# Fitting a minibinder to a Fromanvirus helix-turn-helix protein

The surface this binder covers is formed mostly by two short helices and the loop between them, where valine, alanine and leucine side chains lie among acidic glutamates. It belongs to a helix-turn-helix DNA binding domain protein from Fromanvirus, and the binder is a 71-residue minibinder. Every structure and every verdict on binding here is a computed prediction, not a measurement.

Target sequence: MTAMLDVRPRARSTDPEASHDAAARLSTADTHCRALLEAFAVVAPEALTDVEAAELIGMDRVEAGRRGADLRAKGLIRWVLDRESGKPVRRYMESTGRRCGISKVTEQGLAFLAS

Starting binder: EEEEEKEKLKYLIERAIRMAKRLGKNNKNKRLKKIVFKRLSYYLYELNGGDFDLFFSLFFSFYPLFFFSFR

At the start, the binder's first helix runs from the target's E38 and V42 across to L56, with binder M19 reaching all three. Its second helix lies along the target's E52, E46 and V43. Each candidate carries a pair of substitutions and is compared with the baseline, the best design up to that point. Substitutions always refer to the binder.

## The target's central loop and its flanking helices

Checked in silico, R31H+R39H looks like a downgrade. In the binder's second helix, R31 forms a salt bridge with the target's E52, while R39 rests against target V43 and A44 and hydrogen bonds to the A44 backbone. Histidine is shorter and mostly neutral, and H31 only grazes E52. H39 bonds to the V43 backbone instead, and binder Y43 loses its packing against target V42. The missing salt bridge is a plausible cost, and the starting design remains the baseline.

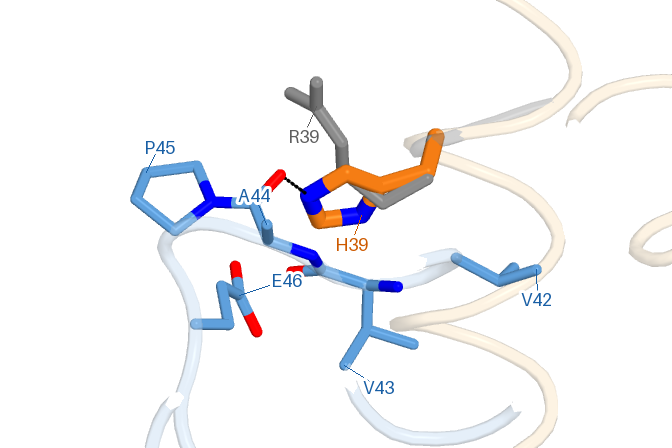
R39H beside target V42 through E46, with the old side chain in gray, the new one in orange and the target's residues in blue. Only one of the repeated predictions is pictured each time, with dashes for its possible hydrogen bonds; the text goes by what most predictions agree on, which may be fewer bonds.

L12P+R39M, placed in the baseline, shifts predicted binding sharply for the worse. The model cannot settle on a complex, so there are no new contacts to read. Binder L12 normally leans on target V42, and a proline there would probably disrupt the first helix. Methionine at 39 also has no means of replacing arginine's hydrogen bond to the target backbone.

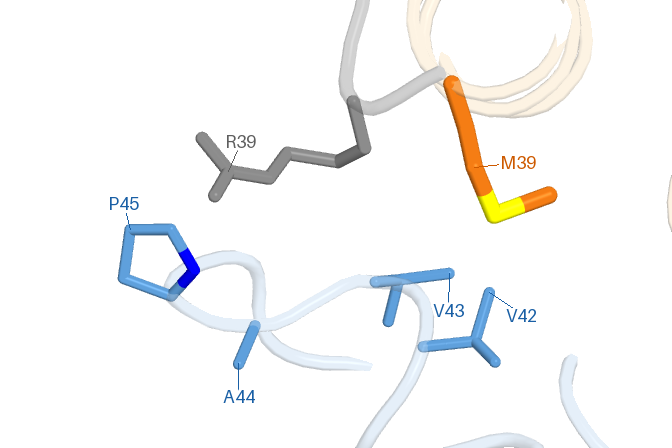
R39M next to target V42, V43, A44 and P45.

Compared with the baseline, R15I+L32H produces much looser predicted binding, with no reliable placement on the target. Isoleucine gives up the salt bridge from binder R15 to target E38. Histidine puts a polar ring where binder L32 fits against target L56 and E52. Either change could be responsible.

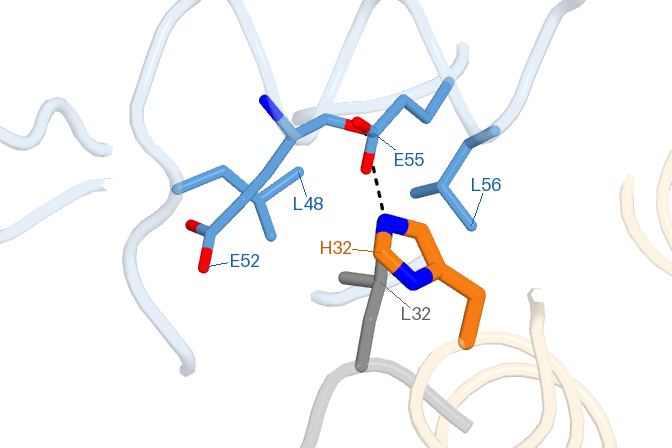
L32H with target L48, E52, E55 and L56.

When R31W+R39W is applied, contact with the target should weaken greatly. No dependable complex emerges. Both flexible arginines of the binder become broad, rigid rings, which removes the charge facing target E52 and may crowd the target's loop around A44.

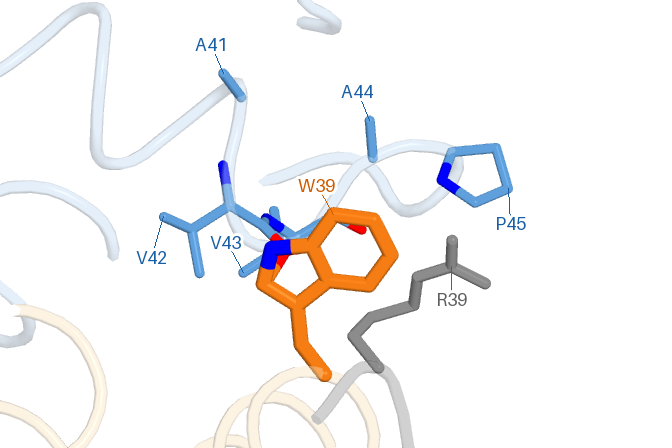
R39W alongside the target stretch from A41 to P45.

Where A16V+Y43F is made, the binder's predicted affinity drops steeply. Binder A16 only brushes target V42, and the larger valine presses against it. At binder position 43, removing the hydroxyl ends the hydrogen bonds to the backbone of target A41 and V42, and the ring now hardly reaches V42. Binder R39 gains a bond to the V42 backbone, while Y11 stops packing against target E38. The valine may be wedging the partners apart, but this pair cannot establish that.

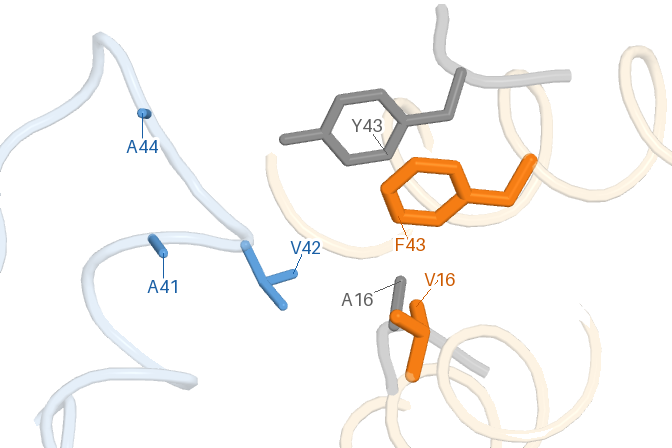
Y43F and A16V near target A41, V42 and A44.

R15Y+A16G leaves the binder's modelled hold on the target about as it was. Tyrosine trades the salt bridge with target E38 for a hydrogen bond and also lies against V42, while glycine, like alanine, makes only glancing contact with V42. Elsewhere, binder L12 picks up target A41, but binder Y11 lets go of E38 and V36 lets go of L56. Gains and losses seem to cancel, which suggests that position 15 can manage without a charge. The baseline is unchanged.

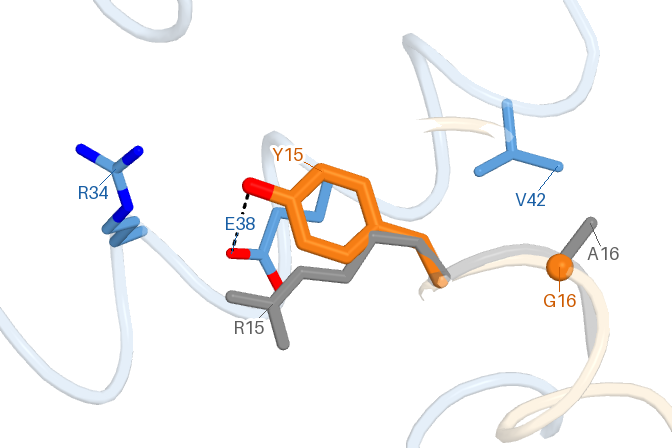
R15Y and A16G with target R34, E38 and V42, the old binder overlaid on the new pose.

## Around the target's L56 and V42

In silico, K8E+R22E looks like a step down. Binder K8 has only a faint contact with target A114, and glutamate has no lasting one. E22 lies against target L56, I57 and G58 but cannot donate arginine's hydrogen bond to the L56 backbone. Binder Y11, R31 and V36 each lose some packing, although R39 gains a bond to the target's V42 backbone. Turning positive charges negative probably also suits this acidic surface poorly.

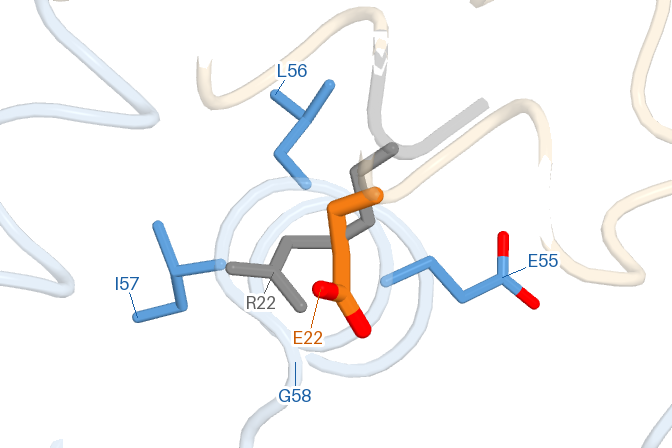
R22E with target E55, L56, I57 and G58.

Introduced into the baseline, R22P+R39K shifts predicted binding very unfavorably, and the binder's position becomes uncertain. Proline removes the hydrogen bond to target L56 and is likely to distort the binder's first helix. Lysine keeps the charge at 39, though its own effect is hidden by so disruptive a partner.

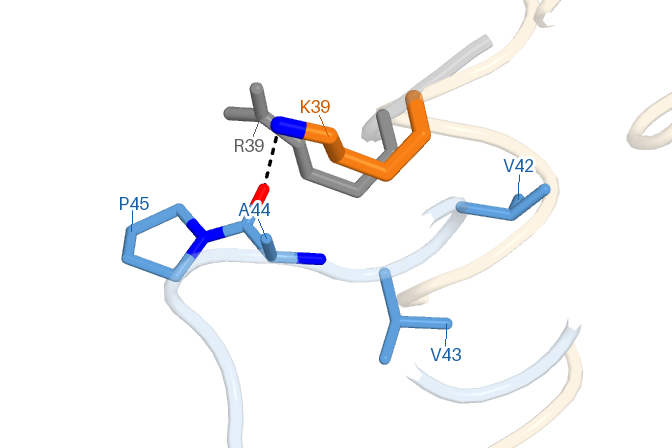
R39K beside target V42, V43, A44 and P45.

L12E+R39K gives far looser computed binding than the baseline, again without a trustworthy complex. Glutamate puts a charge where binder L12 meets the nonpolar target V42, not far from the acidic E38. That is a reasonable suspect, but R39K is shared with the previous candidate and cannot be cleared.

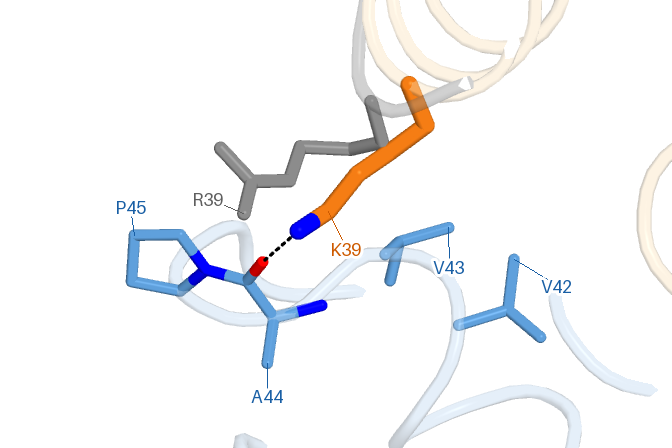
R39K facing the target segment from V42 to P45.

With L23F+R39Y applied, binding is expected to weaken severely. The model finds no convincing way to dock this candidate. Binder L23 fits against target L56 and R39 against the target's V43 and A44, and aromatic rings may be too bulky for one or both places.

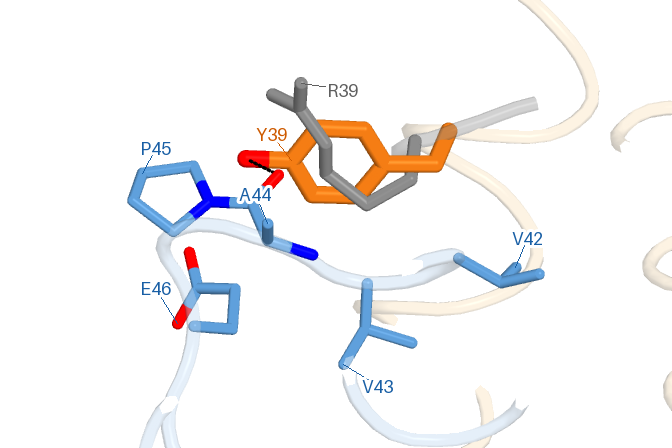
R39Y with target V42, V43, A44, P45 and E46.

Where R22K+L32A is made, predicted affinity falls a long way, and no clear binding arrangement remains. Lysine preserves the charge at binder position 22, though perhaps not the geometry of the bond to the target's L56 backbone. Alanine removes most of the side chain that binder L32 sets against target L56 and E52, which could leave a hollow in the interface.

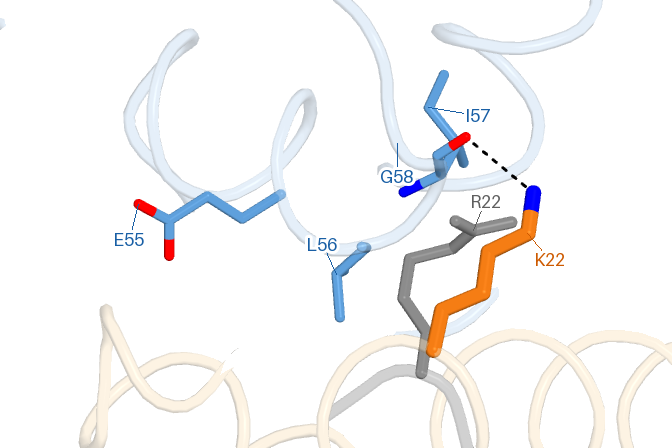
R22K near target E55, L56, I57 and G58.

M19W+L32W leaves the predicted hold much looser than the baseline's, with the binder's placement unresolved. Binder M19 threads among target E38, A39, V42 and L56, and binder L32 also meets L56. Two tryptophans probably overfill this central space. The starting design is still the baseline.

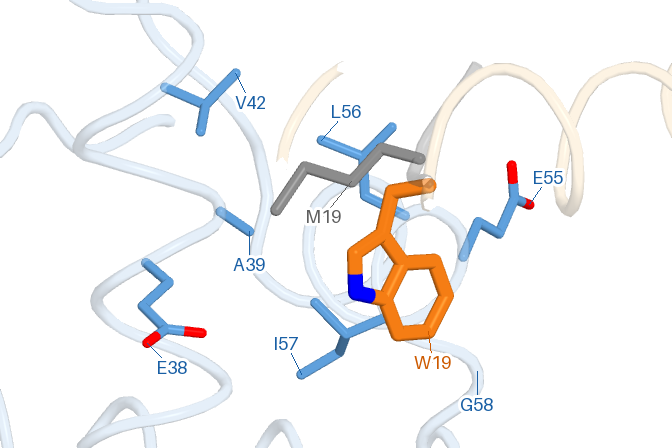
M19W with target E38, A39, V42 and E55 through G58, the variant overlaid on the earlier design's pose.

## The target's C-terminal helix and the loop at E46

Checked computationally, K8F+Y43F looks like an upgrade. Where binder K8 merely skims target A114, phenylalanine settles against L110, L113 and A114, a nonpolar patch well suited to an aromatic ring. Binder F43 gives up the tyrosine's hydrogen bonds but this time stays against target V42. The added patch is the likeliest source of the gain, although neither substitution is tested alone. Y43F is evidently tolerable here, which adds to the suspicion of A16V in the earlier pairing. This candidate becomes the baseline.

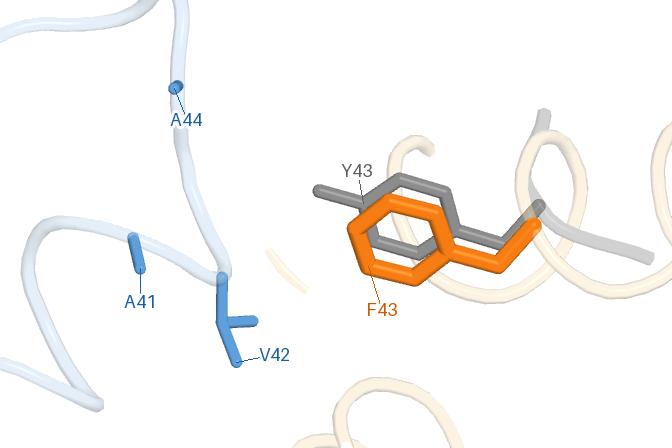
Y43F with target A41, V42 and A44.

K38R+R39N, placed in that baseline, shifts predicted binding favorably. Binder K38 scarcely reaches target E46, whereas the longer arginine forms a salt bridge with it. Binder N39 sheds some of arginine's packing but stays against target V43 and hydrogen bonds to the backbone of V42, V43 and A44. A compact amide, able to both donate and accept hydrogen bonds, appears to match this exposed backbone well. The two share the credit, and both are carried into the new baseline.

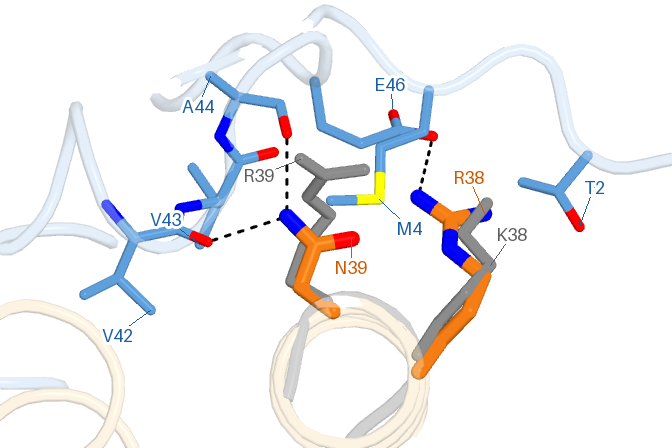
R39N and K38R with target T2, M4, V42, V43, A44 and E46, the old binder overlaid on the new pose.

## The binder's outer positions and first helix

Against the baseline, N48A+F62H produces equivalent predicted binding. These positions, in the binder's second and third helices, have no persistent contact with the target before or after. A hydrogen bond from binder N29 to target E55, also seen in the starting design, reappears without an evident benefit. Neither substitution is kept.

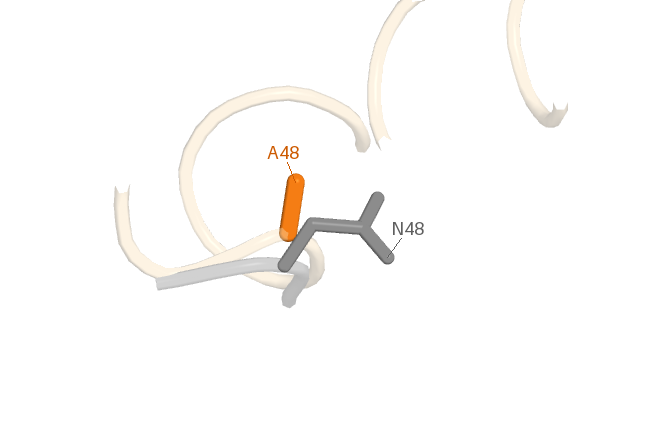
N48A, with no target residue near enough to be drawn.

When R15K+S61P is applied, the modelled strength of binding should persist essentially unchanged. Lysine at binder position 15 reproduces both the salt bridge and the packing that arginine makes with target E38. The proline sits in the binder's third helix, away from the target, which may explain why it is tolerated. The baseline stays.

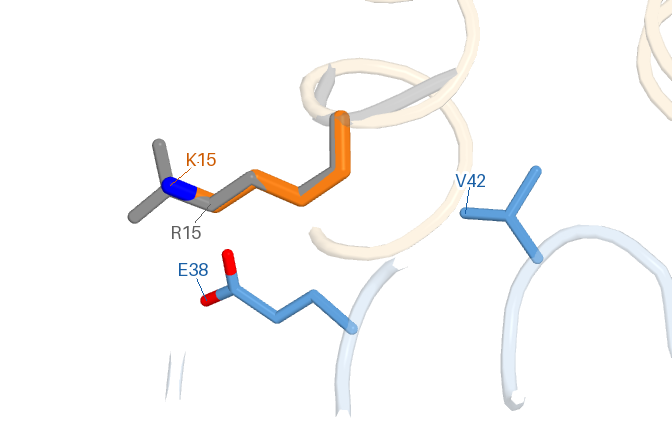
R15K with target E38 and V42.

Where R15D+L23P is made, predicted affinity plunges, and the model no longer places the binder with any certainty. Aspartate sets a negative charge opposite target E38, where attraction would turn to repulsion. Proline removes binder L23's contact with target L56 and may disturb the first helix. Both are plausible causes.

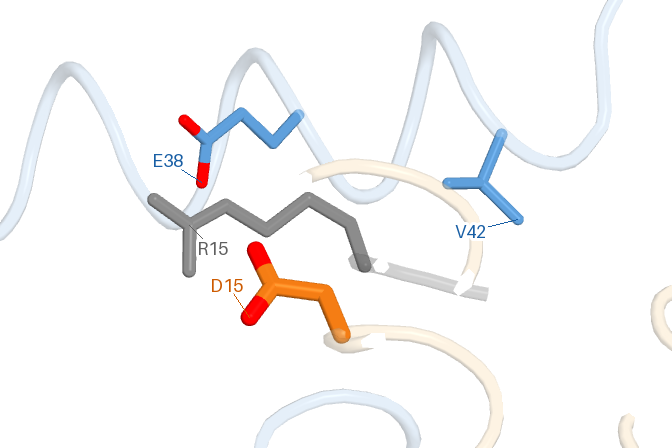
R15D beside target E38 and V42.

E4G+F8E leaves the binder's predicted hold looser than the baseline's. Binder position 4 makes no lasting contact with the target as either residue. At position 8, glutamate still meets target A114 but loses L110 and L113. This supports the idea that the phenylalanine's nonpolar contact matters, although glycine could also loosen the start of the helix. F8 stays in the baseline.

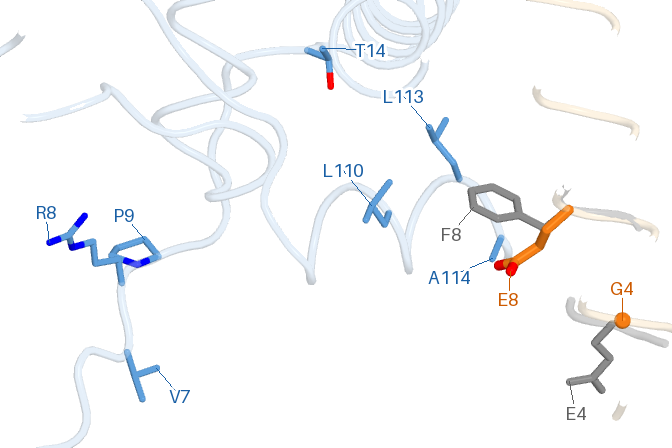
F8E and E4G with target L110, L113 and A114 and the nearby V7, R8, P9 and T14.

Checked in silico, R15K+N27K looks like a wash. Binder K15 again maintains the salt bridge to target E38, and loop position 27 stays clear of the target. Binder R22 loses its hydrogen bond to the target's L56 backbone at no apparent cost, so that bond alone may count for little. The baseline is retained.

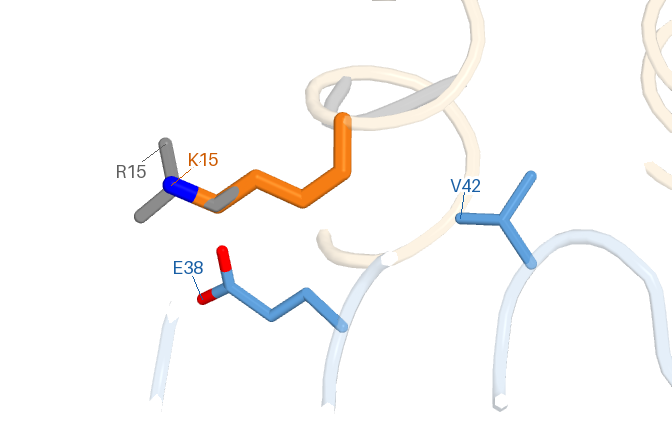
R15K shown against target E38 and V42.

## The whole interface

The best design overall carries K8F+K38R+R39N+Y43F. Its predicted binding is far better than that of the starting design, and its interface is modelled with confidence.

Final binder: EEEEEKEFLKYLIERAIRMAKRLGKNNKNKRLKKIVFRNLSYFLYELNGGDFDLFFSLFFSFYPLFFFSFR

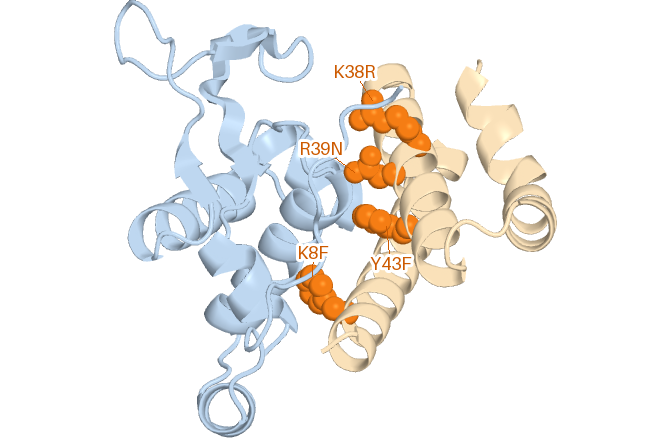
The final complex, with the target in pale blue, the binder in pale orange and the side chains that differ from the start as orange spheres.

The predictions favor a nonpolar center of moderately sized side chains. Binder M19 spans target V42 and L56, while L23, L32 and V36 gather around L56, I35 covers V43, and A16 and F43 flank V42. An aromatic ring at binder position 8 extends that coverage to target L110, L113 and A114.

Around this center, the models favor positive or hydrogen-bonding partners for the target's glutamates. Binder R31 pairs with target E52 and E46, R38 pairs with E46, and Y11 bonds to target R34 and E38. Arginine or lysine serves at binder position 15 opposite E38, and tyrosine is tolerated alongside A16G. For the target's exposed backbone, the preferred design uses asparagine at 39 beside V42 through A44 and arginine at 22 beside L56.

Because the substitutions come in pairs, the cautions are inferences. The predictions argue against proline in the binder's first helix, acidic residues at binder positions 8, 12, 15 and 22, and bulky rings at 19, 23, 31, 32 and 39. They also discourage shrinking L32 or enlarging A16. The changes tried at binder positions 27, 48, 61 and 62, away from the target, make little predicted difference.